# Nanobody substitutions against a MarR family regulator

The target is a MarR family transcriptional regulator from Halobacteria.

Target sequence: MRKSGKWMVLLDERILELFVESDEDYMSVSEIAEHPRIPYSSQYVGQRSRKLANHGLLYAVGNGMYTLTDEGEAYLKGEYNAAENGNAEVSTSEDAGETQDEA

Starting nanobody (VHH), numbered sequentially along the chain: EVQLQASGGGLVQPGGSLRLSCAASGITYLIQIMSWYRQAPGKQREVVATINKYLRTWYQDSVEGRFTISRDMAKNTVYLQMNSLKPEDTAVYFCNAIVQGDYITNYWGQGTQVTVSS

A model of the two together, with the target as the first chain:
Amino acid sequence: MRKSGKWMVLLDERILELFVESDEDYMSVSEIAEHPRIPYSSQYVGQRSRKLANHGLLYAVGNGMYTLTDEGEAYLKGEYNAAENGNAEVSTSEDAGETQDEA
Amino acid sequence: EVQLQASGGGLVQPGGSLRLSCAASGITYLIQIMSWYRQAPGKQREVVATINKYLRTWYQDSVEGRFTISRDMAKNTVYLQMNSLKPEDTAVYFCNAIVQGDYITNYWGQGTQVTVSS
């Protein structure tokens, strides 16, 4: 069972899943956004890909290209807790509002 | 102190070959990804080839089939074999290393000039 952080949205899951399901180890934002299972603009996909990289679930390689980290793979297998690690919310415990679900 | 030293650039005629190397020193964590980037005058820096800790590679379309990236994990060194060079390959080539310690960190080399001209 995956353990998502409050900062995560559904698209984040779909993006990470593409890296496991694809024969490609590396994908650009354009390639991700063109995938039939990704019904979102490349701009939004880019924003979420950058967010995933900032949280250590993807590596950003350059020119809008990404690849899965060991933590991202573990997250998909339910072996990584993005809620506790994102909940290390040193800033959210101090500033809880922004990581709240409505945020 | 982390340092990436790139070398092997030079002037070569079209159709020629060069081999770049980049050795990383001062890194105590496993390097997750090593990459070669290039930047031509007036253009943005672009990733040319990348190789991860499992030796799986990616190449930009314009160089695939002509360039080969490889790495020596024990020496923390990445190589770029560049064959069938074209004038369009003229650029400063930079190596990059992605390391995961407490944080994901990118380290950059100073670059080495590659010039392909008659």

All structures and effects on binding described here were predicted by computer, not measured.

## 1. Binder Trp58→Leu

In the starting design, the first reference, Trp58 of CDR2 packed against the target's Tyr26 and Met65. Replacing it with leucine was computed to be unfavorable, and the reference stood.

Leucine reached both partners, but the binder shifted: its Ile33 met the target's Val61, while its Val47 left the target's Asn63. The smaller side chain probably covered this patch less fully than the broad indole ring.

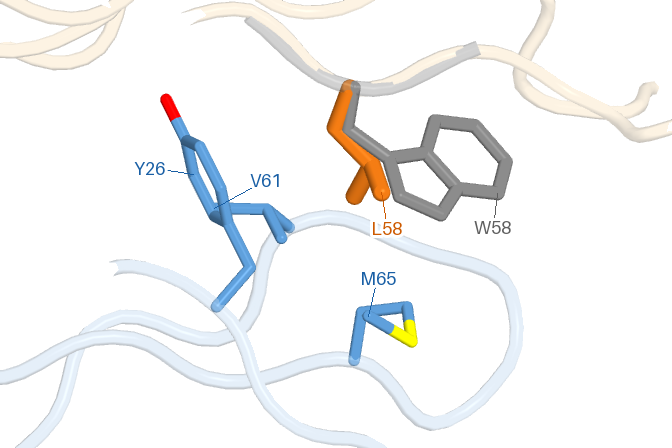
Trp58→Leu near target Tyr26, Val61 and Met65, with the old side chain (overlaid on the new pose) in gray, the new one in orange and target residues in blue. Throughout, dashed lines are the polar contacts of just the one model drawn; a bond that most other predictions lack is treated as absent in the text.

## 2. Binder Gln32→Leu

Gln32, in CDR1, hydrogen-bonded to the target's Tyr59 and lay against it. Leucine here was predicted to destabilize the complex severely and was discarded.

The variant could not be placed reliably on the target. Leucine has similar bulk but no amide, so the position may need a polar side chain.

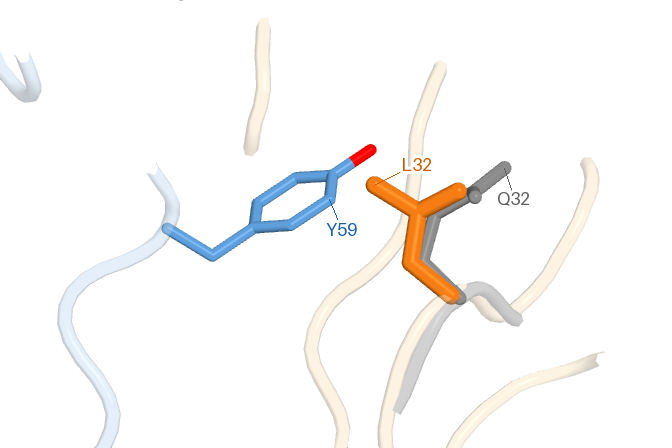
Gln32→Leu beside target Tyr59, with the variant overlaid on the earlier pose.

## 3. Binder Gln100→His

In CDR3, Gln100 made a hydrogen bond to the target's Tyr59. The substitution to histidine was expected to enhance affinity, and this variant became the reference.

His100 kept that bond, added one to the target's Glu71, and packed against Tyr59, Thr69 and Glu71. Its ring likely helped by combining a flat packing surface with two nitrogens capable of hydrogen bonding.

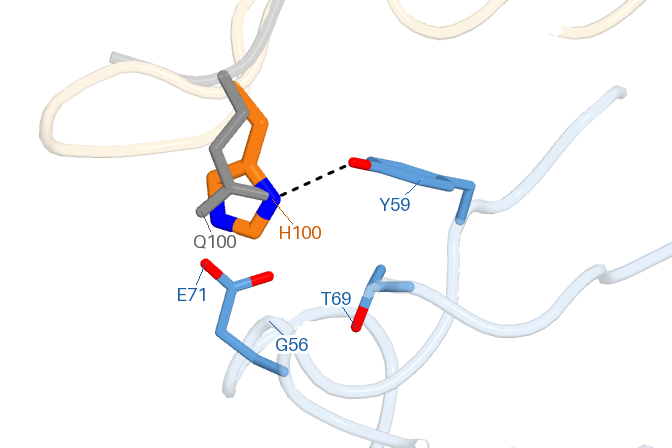
Gln100→His among target Gly56, Tyr59, Thr69 and Glu71, with the old binder overlaid on the new pose.

## 4. Binder Trp58→Leu

With His100 in place, leucine was again substituted for Trp58, which rested on the target's Tyr26 and Met65. The prediction was that this would be harmful, so tryptophan stayed.

Leucine held both contacts, but the pose moved. The binder's Ile33 and Ile104 picked up the target's Val61 and Gly56, respectively, while framework Tyr37 lost its hydrogen bond to the Val61 backbone. The larger ring may help set how the binder sits.

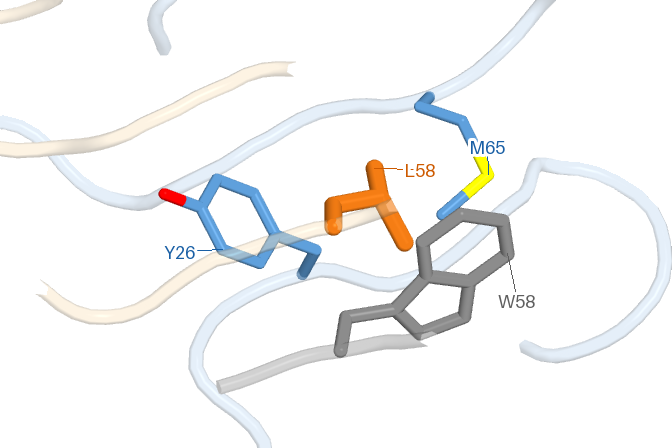
Trp58→Leu beside target Tyr26 and Met65.

## 5. Binder Ile33→Pro

Ile33 of CDR1 leaned on the target's Tyr59. Proline in its place was computed to be strongly unfavorable and was not kept.

No dependable binding pose emerged. Proline has a shorter reach, restricts the backbone and lacks an amide hydrogen, any of which could have disturbed the packing on Tyr59.

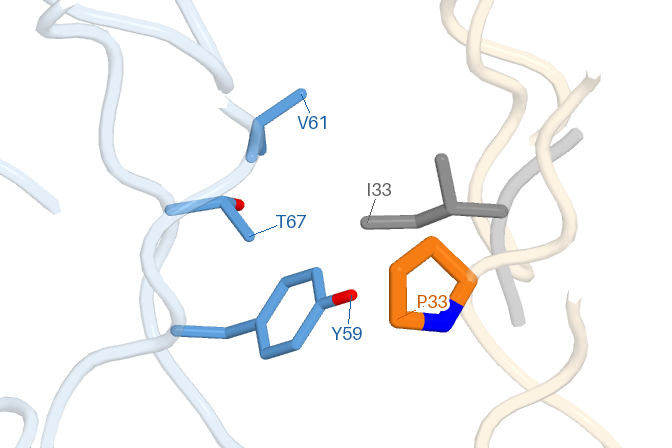
Ile33→Pro near target Tyr59, Val61 and Thr67.

## 6. Binder Arg56→Ile

Arg56, in CDR2, packed on the target's Asp25 and formed a salt bridge with it, while its backbone hydrogen-bonded to the target's Tyr26. Isoleucine was predicted to be harmless but no real improvement, so the reference kept arginine.

The packing and backbone bond survived, and contact with the target's Val61 passed from the binder's Thr50 to its Ile33. The lost salt bridge apparently contributed little, perhaps because water competes for such charges.

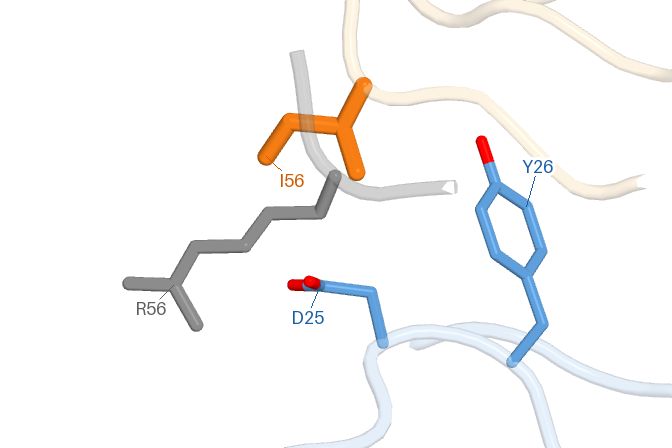
Arg56→Ile next to target Asp25 and Tyr26.

## 7. Binder Ile51→Phe

Ile51 of CDR2 only grazed the target's Tyr26. Phenylalanine here was expected to reduce affinity sharply, and the variant was dropped.

Its position on the target was left uncertain, which so marginal a contact does not explain. This residue usually points into a nanobody's core, where a bulky ring might distort CDR2.

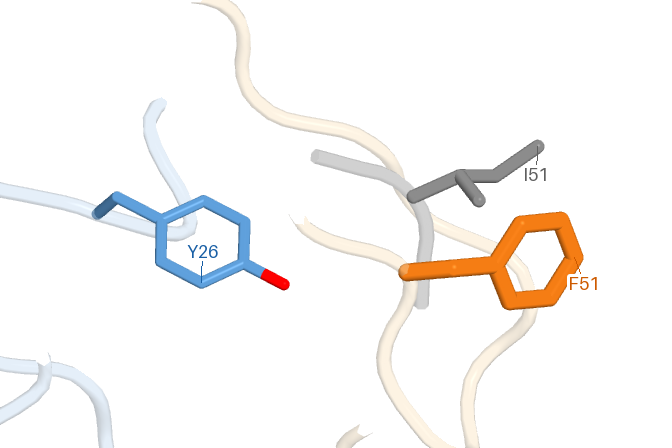
Ile51→Phe near target Tyr26.

## 8. Binder Ile104→His

Ile104, in CDR3, was another residue resting on the target's Tyr59. Histidine was predicted to be very harmful here, leaving the reference unchanged.

The pose shifted, and His104 instead bonded to the backbone of the target's Asn54 and touched its His55. The binder's His100 also lost its hold on the target's Tyr59 and Thr69. A flat, polar ring seemed a poor replacement for isoleucine's compact, nonpolar shape.

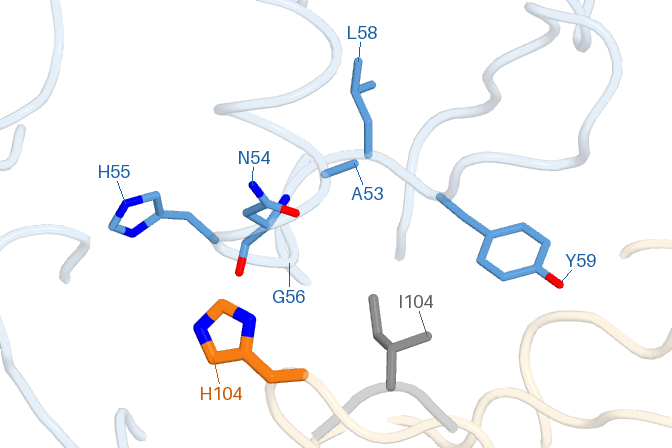
Ile104→His with target Ala53, Asn54, His55, Gly56, Leu58 and Tyr59.

## 9. Binder Asn106→Arg

Asn106, toward the end of CDR3, had no consistent contact with the target. Arginine was predicted to stabilize the complex, and it joined His100 in the new reference.

Arg106 packed on the target's Ala60 and hydrogen-bonded to its backbone. Elsewhere, the binder's Ile33 took over the contact with target Val61 from Thr50, and His100 lost its bond to target Glu71. Arginine probably spanned a gap that asparagine could not, and its charge may have suited the target's acidic C-terminal tail.

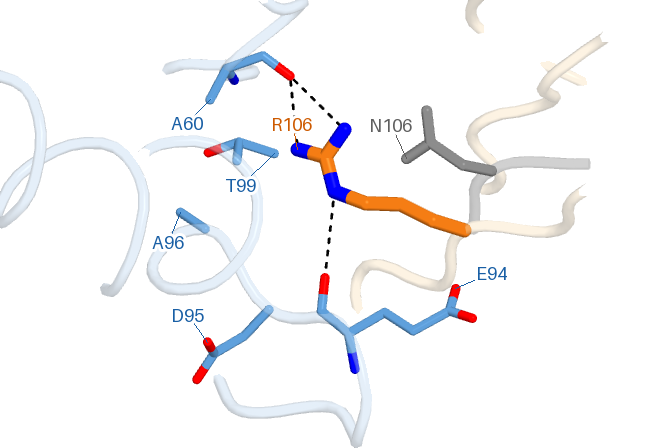
Asn106→Arg with target Ala60, Glu94, Asp95, Ala96 and Thr99.

## 10. Binder Trp58→Leu

In the reference carrying His100 and Arg106, Trp58 still lay against the target's Tyr26 and Met65. Exchanging it for leucine was expected to reduce affinity, and the substitution was set aside.

Leucine again touched both residues, while the binder's Val47 lost the target's Asn63. The same result in three backgrounds suggested that the area covered mattered, and that merely reaching the same partners was not enough.

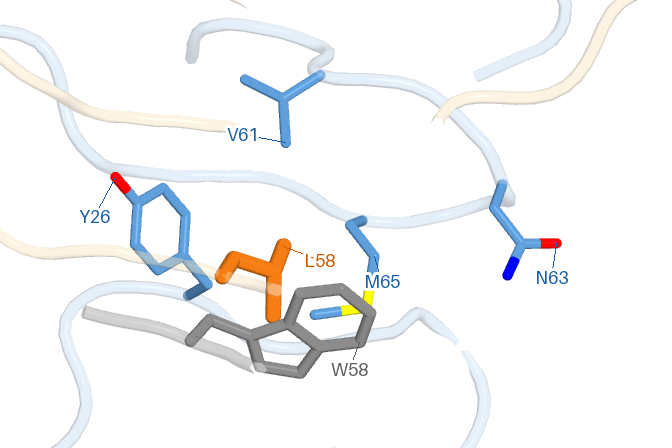
Trp58→Leu near target Tyr26, Val61, Asn63 and Met65.

## 11. Binder Ile104→Trp

Tryptophan was introduced where Ile104 packed against the target's Tyr59. This was computed to be highly unfavorable, so isoleucine remained.

The prediction did not settle on a convincing complex. Tryptophan is largely nonpolar, but it was probably too big or the wrong shape for the space beside Tyr59.

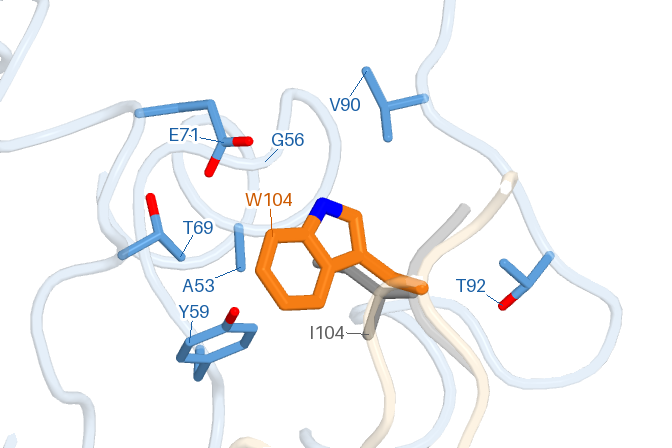
Ile104→Trp overlaid on the earlier pose, among target Ala53, Gly56, Tyr59, Thr69, Glu71, Val90 and Thr92.

## 12. Binder Arg106→Met

Arg106 touched the target's Ala60 and hydrogen-bonded to its backbone. With methionine there, the complex was predicted to be greatly destabilized, and the reference retained arginine.

Met106 abandoned Ala60 and touched only Glu102 in the target's tail. Methionine is long and flexible but has neither charge nor a hydrogen-bond donor in its side chain, suggesting that arginine's benefit came from its guanidinium tip as well as its reach.

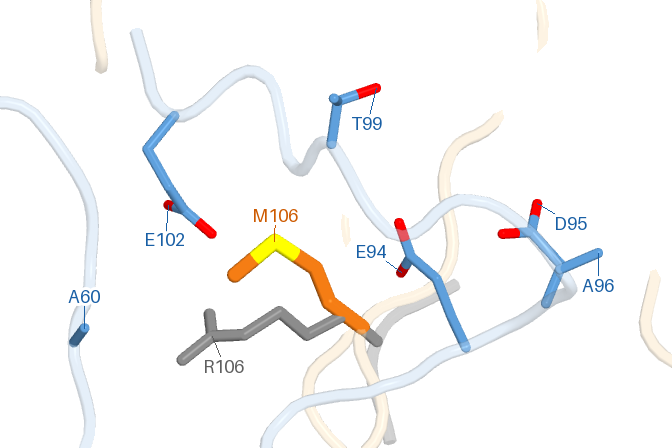
Arg106→Met with target Ala60, Glu94, Asp95, Ala96, Thr99 and Glu102.

## 13. Binder His100→Arg

At this stage, His100 packed on the target's Tyr59 and hydrogen-bonded to it. Arginine was predicted to be helpful, making the variant with Arg100 and Arg106 the reference.

Arg100 gave up Tyr59 but formed a salt bridge with the target's Glu71, bonded to the backbone of its Gly56, and packed against both. The long, charged side chain likely engaged Glu71 more effectively than glutamine or histidine could.

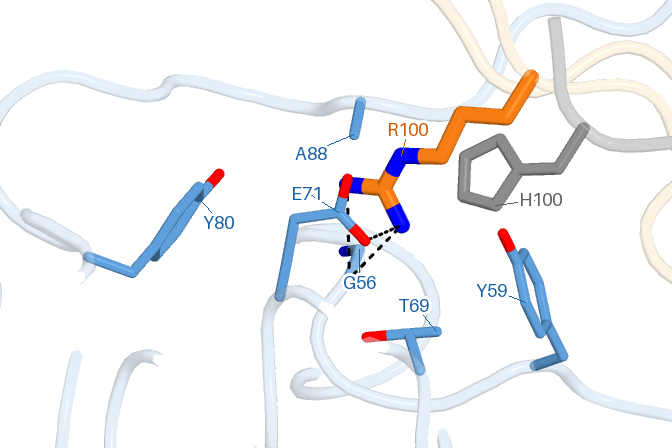
His100→Arg among target Gly56, Tyr59, Thr69, Glu71, Tyr80 and Ala88.

## 14. Binder Asn52→Met

Asn52 of CDR2 made a backbone hydrogen bond with the target's Tyr26. A large drop in affinity was expected for methionine, which was not carried forward.

No trustworthy pose was found. Losing a side chain need not break a backbone bond, so that contact alone does not explain the result. The small, polar asparagine may have supported the shape of the loop.

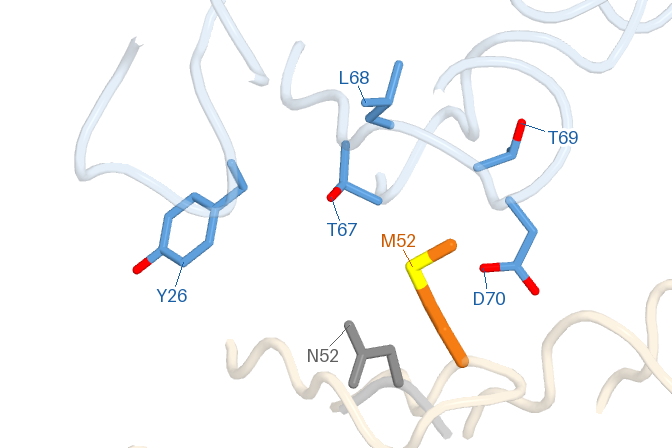
Asn52→Met near target Tyr26, Thr67, Leu68, Thr69 and Asp70.

## 15. Binder Ile104→Leu

Ile104 now packed against the target's Tyr59, Ala88 and Glu89, and shared a backbone-to-backbone hydrogen bond with Ala88. Its isomer leucine was computed to be markedly unfavorable, and the reference held.

The pose changed: Leu104 touched the target's Gly56, Tyr59 and Val90, and its backbone paired with Ser91 instead. The binder's Arg100 lost target Gly56, and the Val61 contact returned from Ile33 to Thr50. Histidine, tryptophan and leucine all lack isoleucine's branch next to the backbone, so that shape may be what this site requires.

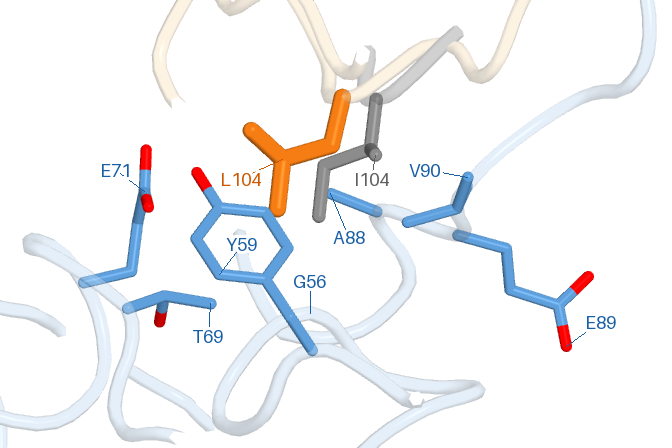
Ile104→Leu among target Gly56, Tyr59, Thr69, Glu71, Ala88, Glu89 and Val90.

## 16. Binder Arg100→Phe

Arg100 held the target's Glu71 through a salt bridge and its Gly56 through a backbone hydrogen bond. Phenylalanine was predicted to do substantial harm and was rejected.

The binder no longer had a well-defined placement. Glutamine, histidine and arginine could all donate hydrogen bonds here, whereas phenylalanine would offer the nearby carboxylate only a nonpolar ring, a likely reason for the result.

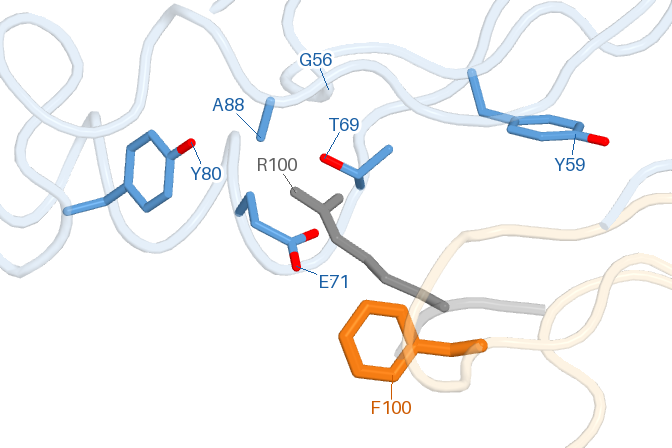
Arg100→Phe near target Gly56, Tyr59, Thr69, Glu71, Tyr80 and Ala88.

## 17. Binder Ile33→Lys

Ile33 was packed against the target's Tyr59 and Val61. Lysine was predicted to destabilize the complex heavily, so the reference stayed as it was.

The resulting pose was too uncertain to interpret. Lysine would bring a charge onto a largely nonpolar patch and, like proline, probably could not reproduce isoleucine's fit.

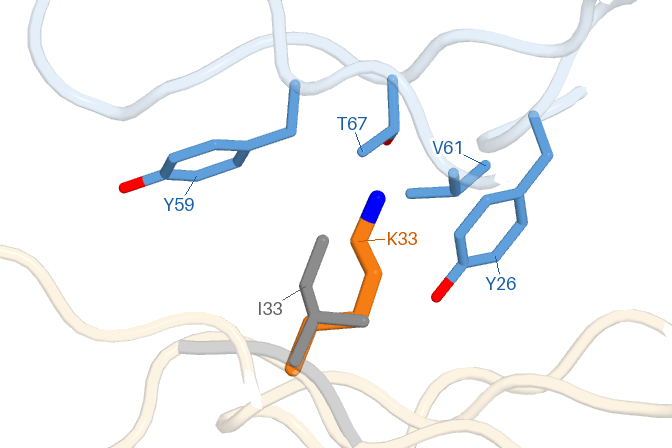
Ile33→Lys overlaid on the earlier pose, near target Tyr26, Tyr59, Val61 and Thr67.

## What this target wants from a binder

The best design was variant 13, which differed from the start by Gln100→Arg and Asn106→Arg. It was computed to be far more favorable than the starting nanobody, with a confidently predicted interface.

Final sequence: EVQLQASGGGLVQPGGSLRLSCAASGITYLIQIMSWYRQAPGKQREVVATINKYLRTWYQDSVEGRFTISRDMAKNTVYLQMNSLKPEDTAVYFCNAIVRGDYITRYWGQGTQVTVSS

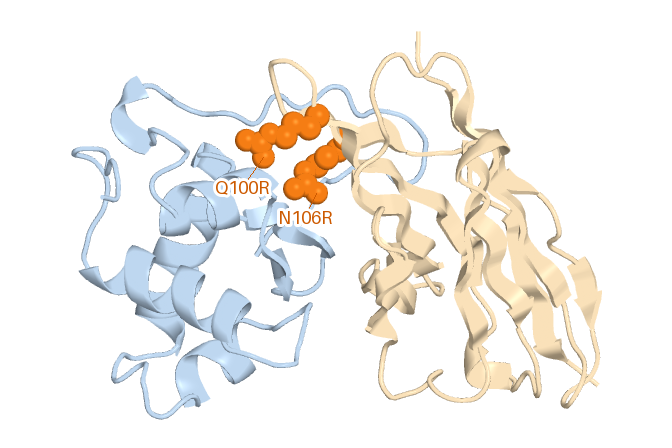
The whole final complex, with the target in pale blue, the binder in pale orange and the side chains that differ from the start as orange spheres.

The predictions favored close packing around the target's Tyr59, supplied by the binder's Gln32, Ile33, Ile98 and Ile104. Glutamine was preferred to leucine at 32, and isoleucine to every alternative tried at 33 and 104. On the target's Tyr26 and Met65, they favored the broad ring of binder Trp58, with Asn52 and Ile51 left intact nearby.

Both predicted gains came from long, positively charged hydrogen-bond donors in CDR3. Binder Arg100 reached the target's Glu71 and Gly56 backbone, while Arg106 reached the Ala60 backbone and, in the final model, formed a salt bridge with Glu89. Not every charge pair mattered, since the one between binder Arg56 and target Asp25 appeared dispensable. The binder's Tyr37 and Val47 on the target's Val61 to Asn63, and its Lys53 and Tyr54 on Asp70, also contributed contacts but were never varied.

The predictions argued against nonpolar replacements at binder positions 32, 52, 100 and 106, proline or lysine at 33, extra bulk at 51, a smaller side chain at 58, and even a subtle change of shape at 104.